# Shaping a minibinder against a Bacillus YmaF family protein

The target was a YmaF family protein from Bacillus, possibly a single domain of it. Its binding site spanned several beta strands and adjoining loops, mixing aromatic and aliphatic side chains with polar and acidic ones.

Target sequence: MTKYNDYRFPPSHSHYVGGSTLFSLGHSHTFETFTFPVNGSSTDGHVHTFAVVTSMANGHHHHVEGTTGPAIPMPDGSHYHEVLGETKNRPFIHKGNIHLPVPYPIHYHEYKGKTGVGIGYEPGWRWRYLLKNKIFLL

Starting binder, a helical protein of 64 residues: QSLDDRFTDEDRRAMARTMRRHFNILNGGSLSPEMDAFFSLEGVRREPSKHFEILLEMNRMFLQ

Predicted starting complex, target first:
């Protein structure tokens, strides 16, 4: 494939991120999501971003926008990432697409953990690239 | 091997659970029978790559 030049582009993939925030201020929240995809290998130090809303606890949610640590290789050739961060600090509720403030003090919760291994691992980078070059209308 | 074969059963279970939670948060927790079937584990098992693309679009809706 001469137009699609395979200069060692790593495959596109995501990771599962989930668990509980650390318990603080008398409660905790859960969240689970998958990272946004990145083309990366187990040894190139790539990171992923993710965004999610926590479970409701004590009548409110938090937004989470985070970035993982660099890829950590495993002996079987897979990899994972560490996550360490804080939720956004403005508690809210959703009512459909309406974001409503709540009478709860501004606060955040810390989270830490590990992602799952890569998911959707495939030549998706090459596939998306080939799709773009073939379809032109996008 | 198809792209769908790259999702383990554990992946598919996590996807189904995550999509339901995302949808409930985005839409206030109500599921029609059609949406309930689509977000079921059976639905995800049948078409995991399609569901994963939709899951990633839901994730974009959480960006501020």
């Amino acid at each position: 494939m001469t137009k699609y030049n395979d200069y060692r582009f790593p495959p596109s993939h995501s990771h599962y991120v989930g668990g509980s925030t650390l318990f603080s201020l008398g409660h905790s929240h859960t969240f689970e999501t998958f990272t946004f995809p990145v083309n990366g290998s187990s040894t190139d130090g790539h990171v992923h971003t993710f965004a999610v809303v926590t479970s409701m606890a004590n009548g409110h949610h938090h937004h989470v926008e985070g970035t993982t640590g660099p890829a950590i290789p495993m002996p079987d050739g897979s990899h994972y990432h560490e996550v360490l961060g804080e939720t956004k600090n403005r508690p809210f509720i959703h009512k459909g697409n309406i974001h409503l403030p709540v009478p709860y003090p501004i606060h955040y919760h810390e989270y830490k953990g590990k992602t799952g291994v890569g998911i959707g691992y495939e030549p998706g980078w090459r596939w998306r690239y080939l799709l773009k070059n073939k379809i032109f209308l996008l | 091997q198809s792209l769908d074969d790259r999702f383990t059963d554990e992946d598919r279970r996590a996807m189904a659970r995550t999509m339901r939670r995302h949808f409930n948060i985005l839409n206030g927790g109500s599921l029609s029978p059609e949406m309930d079937a689509f977000f079921s584990l059976e639905g995800v098992r049948r078409e995991p790559s399609k569901h994963f693309e939709i899951l990633l679009e839901m994730n974009r809706m959480f960006l501020q």

At the start, the binder's first helix lay along target Tyr16, Glu32, Thr33 and Phe34. Its fourth helix and tail covered target Phe34, Phe36 and the strand from Ala51 to Val53, while its N-terminal loop met the target loop from Ile119 to Glu122.

All structures and binding effects described here were computed, not measured. Each candidate was made from the best design so far and compared with it. Residues belong to the binder unless identified as the target's.

## The fourth helix and the tail

The first candidate changed Phe62 to Leu, replacing a ring that rested on target Ala51, Val52 and Val53. It was predicted to bind far more weakly. Leucine reached the same residues, so the likely difference lay in the quality of the fit: a broad, flat ring can cover more of a strand than a smaller, branched side chain.

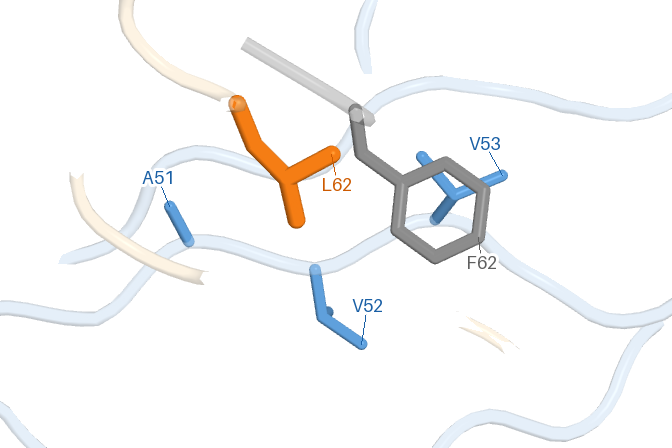
Phe62 to Leu beside target Ala51, Val52 and Val53, with the old side chain in gray, the new one in orange and target residues in blue. Only one of the repeated predictions is pictured each time, with dashes for its possible hydrogen bonds; some don't hold up in repeat predictions, and the text doesn't count them.

The next candidate combined Asn59 to Tyr with Leu63 to Phe. Asn59 had hydrogen-bonded to target Thr33 and the backbone of target Phe34. Both old residues touched target Phe36, and Leu63 also met target Ala51. The modelled interface deteriorated sharply. No reliable binding arrangement emerged, so crowding by the added rings was only a possible explanation.

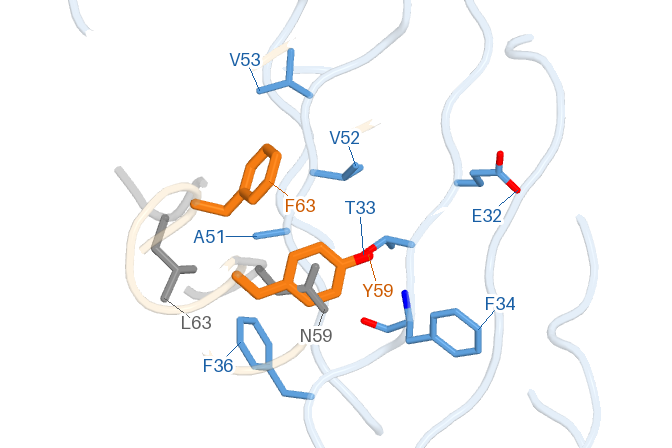
Asn59 to Tyr and Leu63 to Phe, overlaid on the earlier design's pose near target Thr33, Phe34, Phe36 and Ala51.

Leu63 to Lys, on its own, replaced the side chain lying against target Phe36 and Ala51. Predicted binding was essentially unchanged, and leucine was retained. Lysine kept only the contact with target Phe36, probably because its long hydrocarbon stem could partly stand in for leucine.

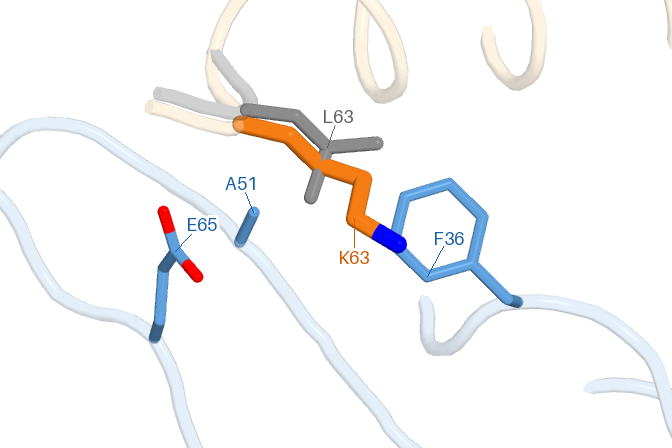
Leu63 to Lys with target Phe36, Ala51 and Glu65.

The same leucine was replaced in a candidate pairing Leu63 to Asp with Gln64 to Leu. Gln64 had touched target His63 and Glu65 and hydrogen-bonded to both. This candidate was predicted to bind much more weakly. Asp63 still met target Phe36 but brought a negative charge close to target Glu65, while Leu64 lost the hydrogen bond to target His63. Either the repulsion or the missing bond could have contributed.

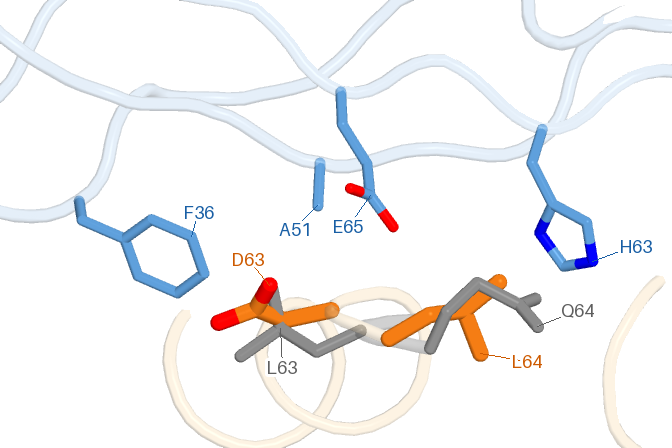
Leu63 to Asp and Gln64 to Leu among target Phe36, Ala51, His63 and Glu65.

## The helices across the target's strands

Ala14 to Arg came with Ser49 to Ala. Ala14 had touched target Tyr16, whereas Ser49 had no lasting contact. The modelled interface improved, and both changes were carried forward. Arg14 reached target Phe34 as well as Tyr16, while Ala49 still had no steady partner. Arginine's long stem and flat tip suit aromatic surfaces, which may explain the gain, although the changes were not separated.

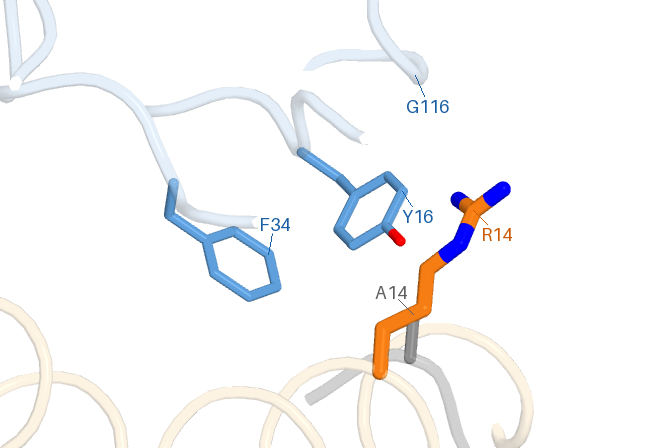
Ala14 to Arg beside target Tyr16 and Phe34.

Another candidate changed Asn59 to Phe and Gln64 to Asn. Asn59 had hydrogen-bonded to target Thr33 and Phe34, and Gln64 to target His63 and Glu65. The modelled interface deteriorated greatly. Phe59 lay against target Phe36 and Ala51 without those bonds, the shorter Asn64 lost steady contact, and the binder shifted. A ring at position 59 may have been too bulky, but the loosened tail was also a plausible cause.

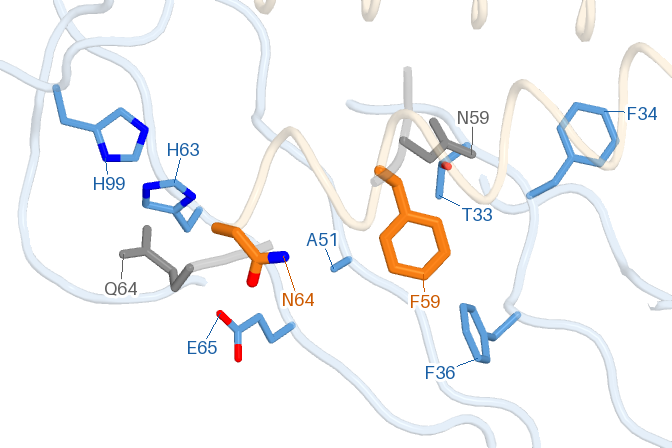
Asn59 to Phe and Gln64 to Asn with target Thr33, Phe34, Phe36, Ala51, His63 and Glu65.

Ile25 to Met was tried with Phe62 to Leu. Both old residues touched target Val53, and Phe62 also covered target Ala51 and Val52. The pair was predicted to bind more weakly. In a shifted pose, Met25 only grazed the target, and Leu62 gave up the strand packing while its backbone bonded to target His99. Poorer hydrophobic cover around target Val53 was the likely cost.

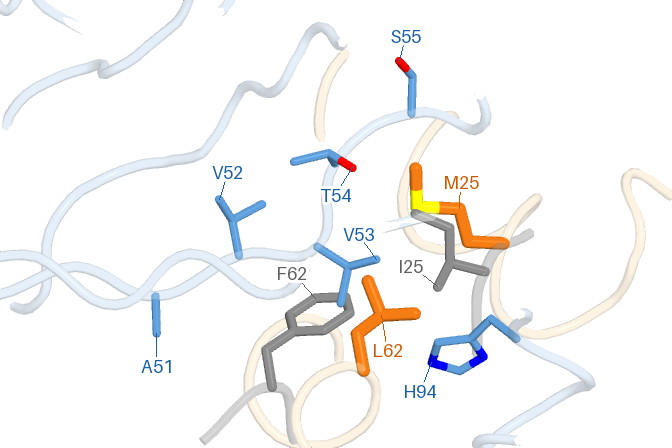
Ile25 to Met and Phe62 to Leu near target Ala51 through Ser55 and His94.

Arg14 to Ile and Arg21 to His came next. Arg14 had rested on target Tyr16 and Phe34, while Arg21 formed a hydrogen bond with target Thr30 and a salt bridge with target Glu32. Predicted binding stayed about level, and neither change was kept. The binder moved, with Ile14 touching both rings and target Glu32, and His21 bonding to the backbone of target Val53 and Thr54. These contacts may have offset the lost salt bridge.

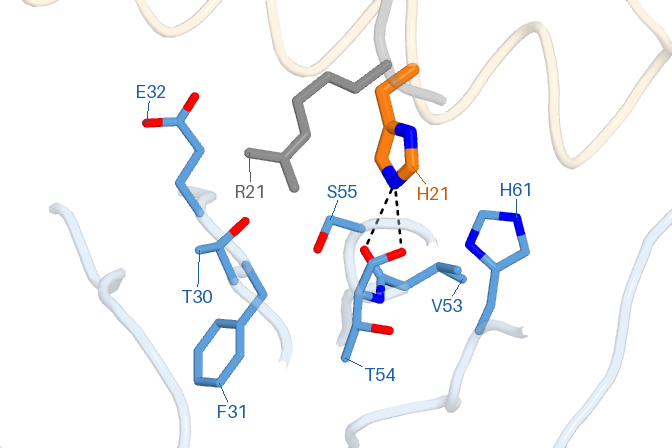
Arg21 to His with target Thr30, Glu32, Val53 and Thr54.

Arg21 to Lys altered that partner of target Thr30 and Glu32 alone. The modelled interface was about as good as before, so arginine stayed. Lysine lost the hydrogen bond to target Thr30 but preserved the salt bridge, suggesting that this hydrogen bond was dispensable.

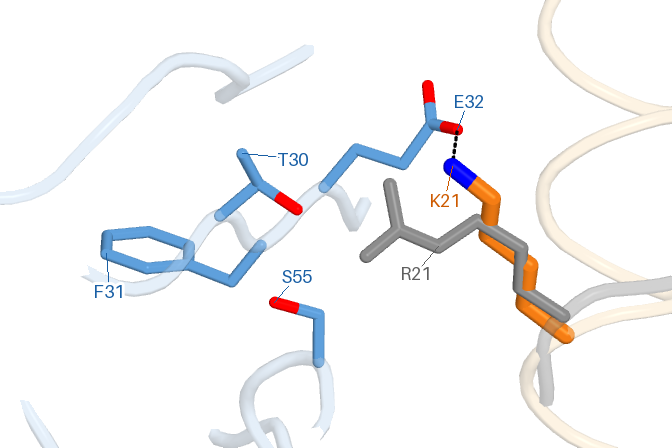
Arg21 to Lys beside target Thr30 and Glu32.

On the fourth helix, Glu53 to Gln neutralized a residue with no consistent target contact. Predicted binding hardly moved, and the change was left behind. Gln53 now touched target Trp125, but this contact at the rim apparently added little.

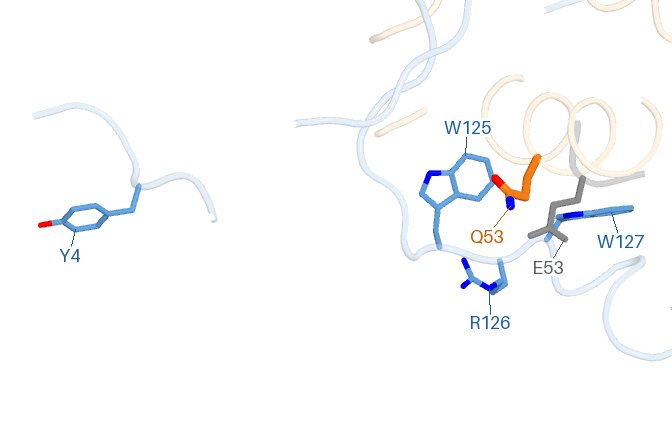
Glu53 to Gln near target Trp125, Arg126 and Trp127.

## The N-terminal loop and the helical faces

Asp5 to Glu was combined with Thr18 to Ile. Asp5 had no steady partner, while Thr18 sat over target Glu32, Thr33 and Phe34. This candidate was predicted to bind more tightly and became the best design so far. Ile18 kept those contacts and added target Tyr16, whereas Glu5 remained unengaged. Nearby, Arg21 traded target Thr30 and Glu32 for the backbone of target Val53 and Thr54. Isoleucine branches like threonine but is larger and nonpolar, so it probably suited the aromatic patch, though its effect was not isolated.

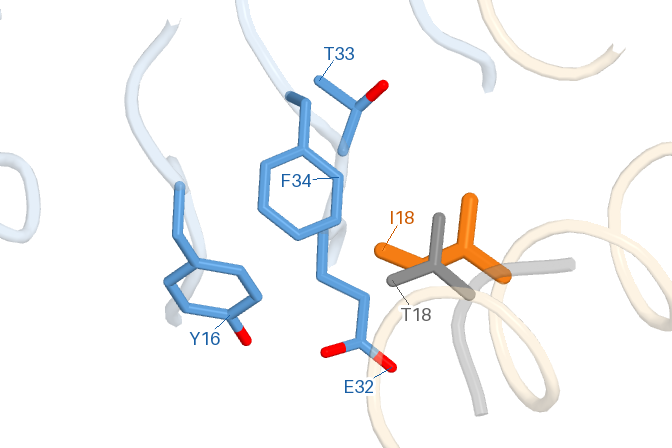
Thr18 to Ile over target Tyr16, Glu32, Thr33 and Phe34.

Arg6 to Ala was paired with Leu63 to Phe. Arg6 had lain along target Gly120, Tyr121 and Glu122, and Leu63 against target Phe36, Ala51 and Glu65. The modelled interface deteriorated severely. The binder shifted, Ala6 retained only target Gly120, Phe63 missed target Phe36, and Gln64 lost its hydrogen bond to target His63. Losses at either end of the binder could have been responsible.

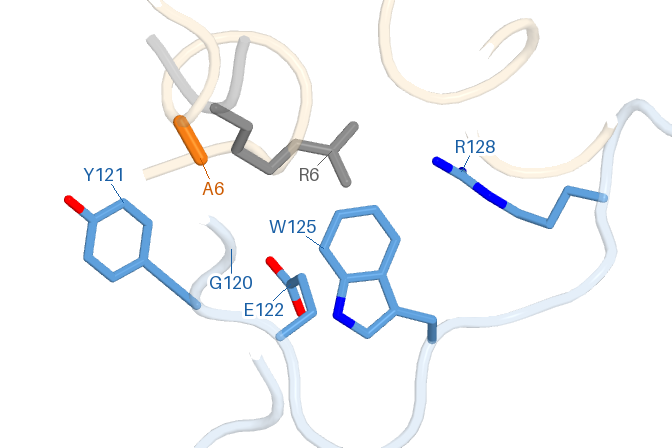
Arg6 to Ala beside target Gly120, Tyr121 and Glu122.

Asn59 to Ser shortened the residue that bonded to target Thr33 and Phe34 and touched target Phe36. The candidate was predicted to bind more tightly, and serine was carried forward. Ser59 kept only the contact with target Phe36. The binder resettled, bringing Ala49 and Phe52 onto target Trp125 and moving Arg6 to target Ser78. A smaller side chain may have allowed a seating worth more than the lost hydrogen bonds, which would also fit the setbacks in candidates with rings here.

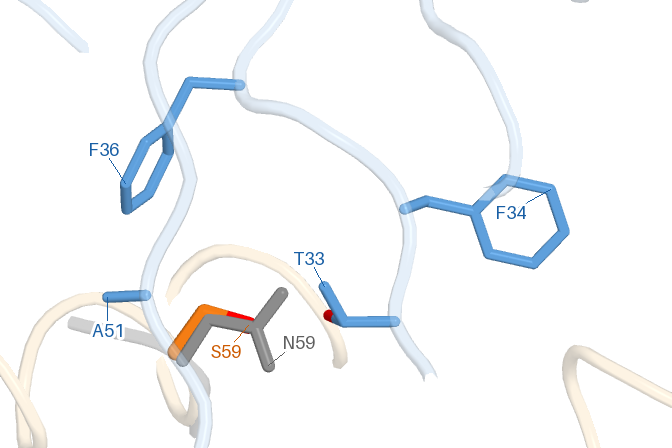
Asn59 to Ser with target Thr33, Phe34, Phe36 and Ala51.

Phe7 to Val and Phe62 to Gly were then made together. Phe7 had contacted target Ile119 and Trp125, and Phe62 the target strand from Ala51 to Val53. The result was predicted to bind far more weakly. In the shifted complex, Val7 kept only target Ile119, and Gly62 merely brushed target His63. Lost aromatic packing was the likely reason, perhaps compounded by glycine's tendency to destabilize helices.

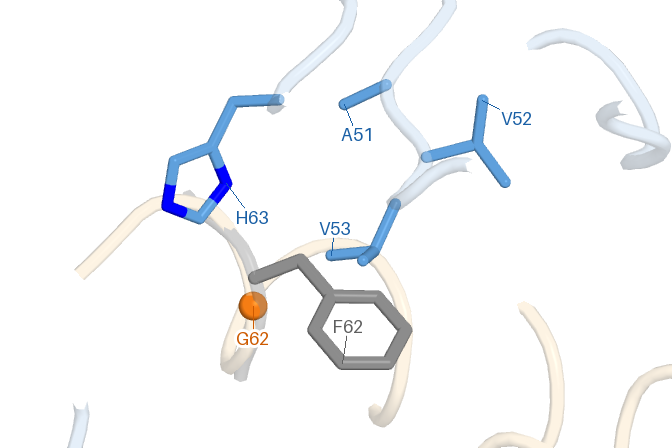
Phe62 to Gly near target Ala51, Val52, Val53 and His63.

Arg6 to Ile accompanied Ile18 to Phe. Arg6 by then touched target Ser78 and Val117, while Ile18 met target Tyr16 and Glu32 through Phe34. The modelled interface deteriorated greatly. The binder adopted a different pose, in which Ile6 had no stable contact and Phe18 no longer reached target Tyr16. The ring may have overfilled its space, although losing the arginine could also have mattered.

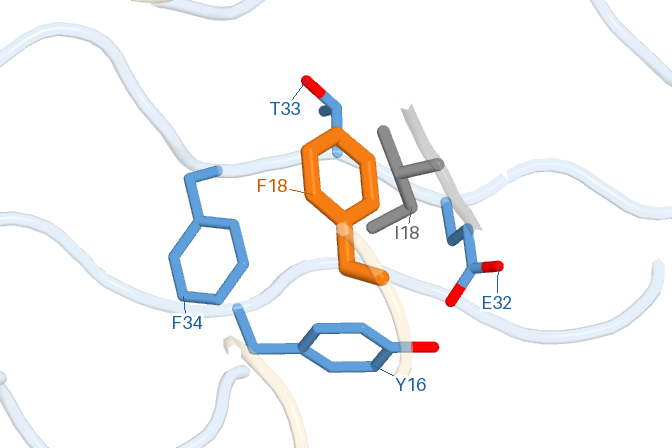
Ile18 to Phe with target Tyr16, Glu32, Thr33 and Phe34.

## The first helix at the rim

Leu26 to Tyr changed a residue that only skimmed target Gly96 and Asn97. This candidate was predicted to bind more weakly and was set aside. Tyr26 made only glancing contact with target Asn97, Ile135 and Phe136. The binder shifted, gaining some contacts elsewhere but parting Leu56 from target Phe36 and Arg6 from target Ser78. These mixed effects did not clearly explain the decline.

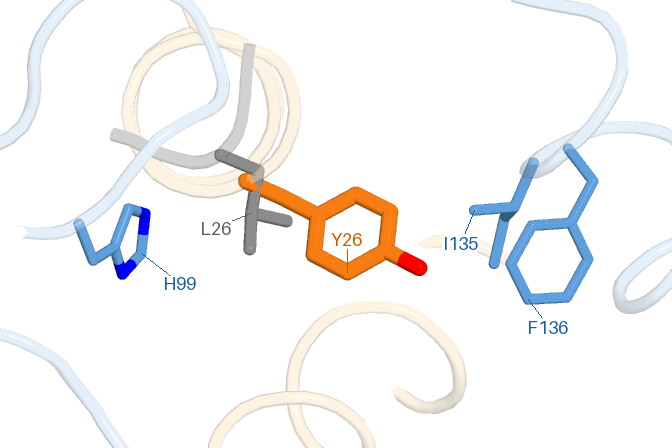
Leu26 to Tyr near target His99, Ile135 and Phe136.

## The whole interface

The best design overall carried Asp5 to Glu, Ala14 to Arg, Thr18 to Ile, Ser49 to Ala and Asn59 to Ser. Its interface was modelled with confidence, and it was predicted to bind far more tightly than the starting design.

Final sequence: QSLDERFTDEDRRRMARIMRRHFNILNGGSLSPEMDAFFSLEGVRREPAKHFEILLEMSRMFLQ

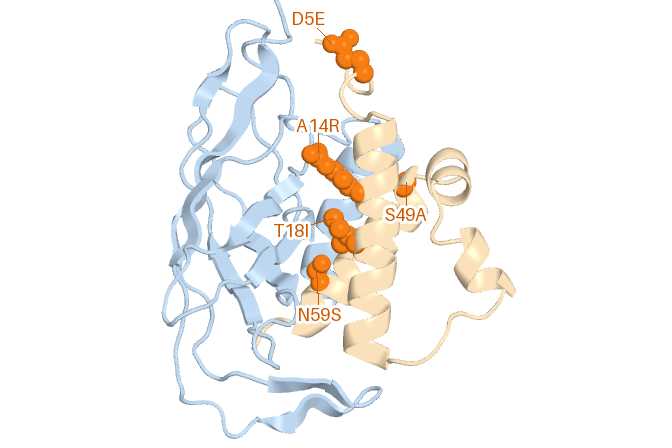
The whole final complex, with the target in pale blue, the binder in pale orange and the side chains that differ from the start as orange spheres.

The predictions favored a binder that covered the target's exposed rings and hydrophobic strand without crowding them. On the first helix, this meant side chains with enough hydrocarbon to reach target Tyr16 and Phe34: arginine or possibly isoleucine at position 14, and isoleucine at 18. On the fourth helix, they favored an aromatic Phe62 over target Ala51 to Val53 and a small serine at 59, the preferences best supported by single changes. Phe7, Phe52 and Leu56 extended the hydrophobic cover, while Arg6 and the hydrogen-bonding Gln64 appeared worth keeping, on the evidence of paired changes.

Positions 21 and 53 tolerated the polar alternatives tried, and position 63 accepted leucine or lysine. The predictions disfavored shrinking Phe62 or placing tyrosine at 26. Less certainly, because other changes came with them, they also disfavored rings at 18, 59 or 63 and an acidic residue at 63 beside target Glu65.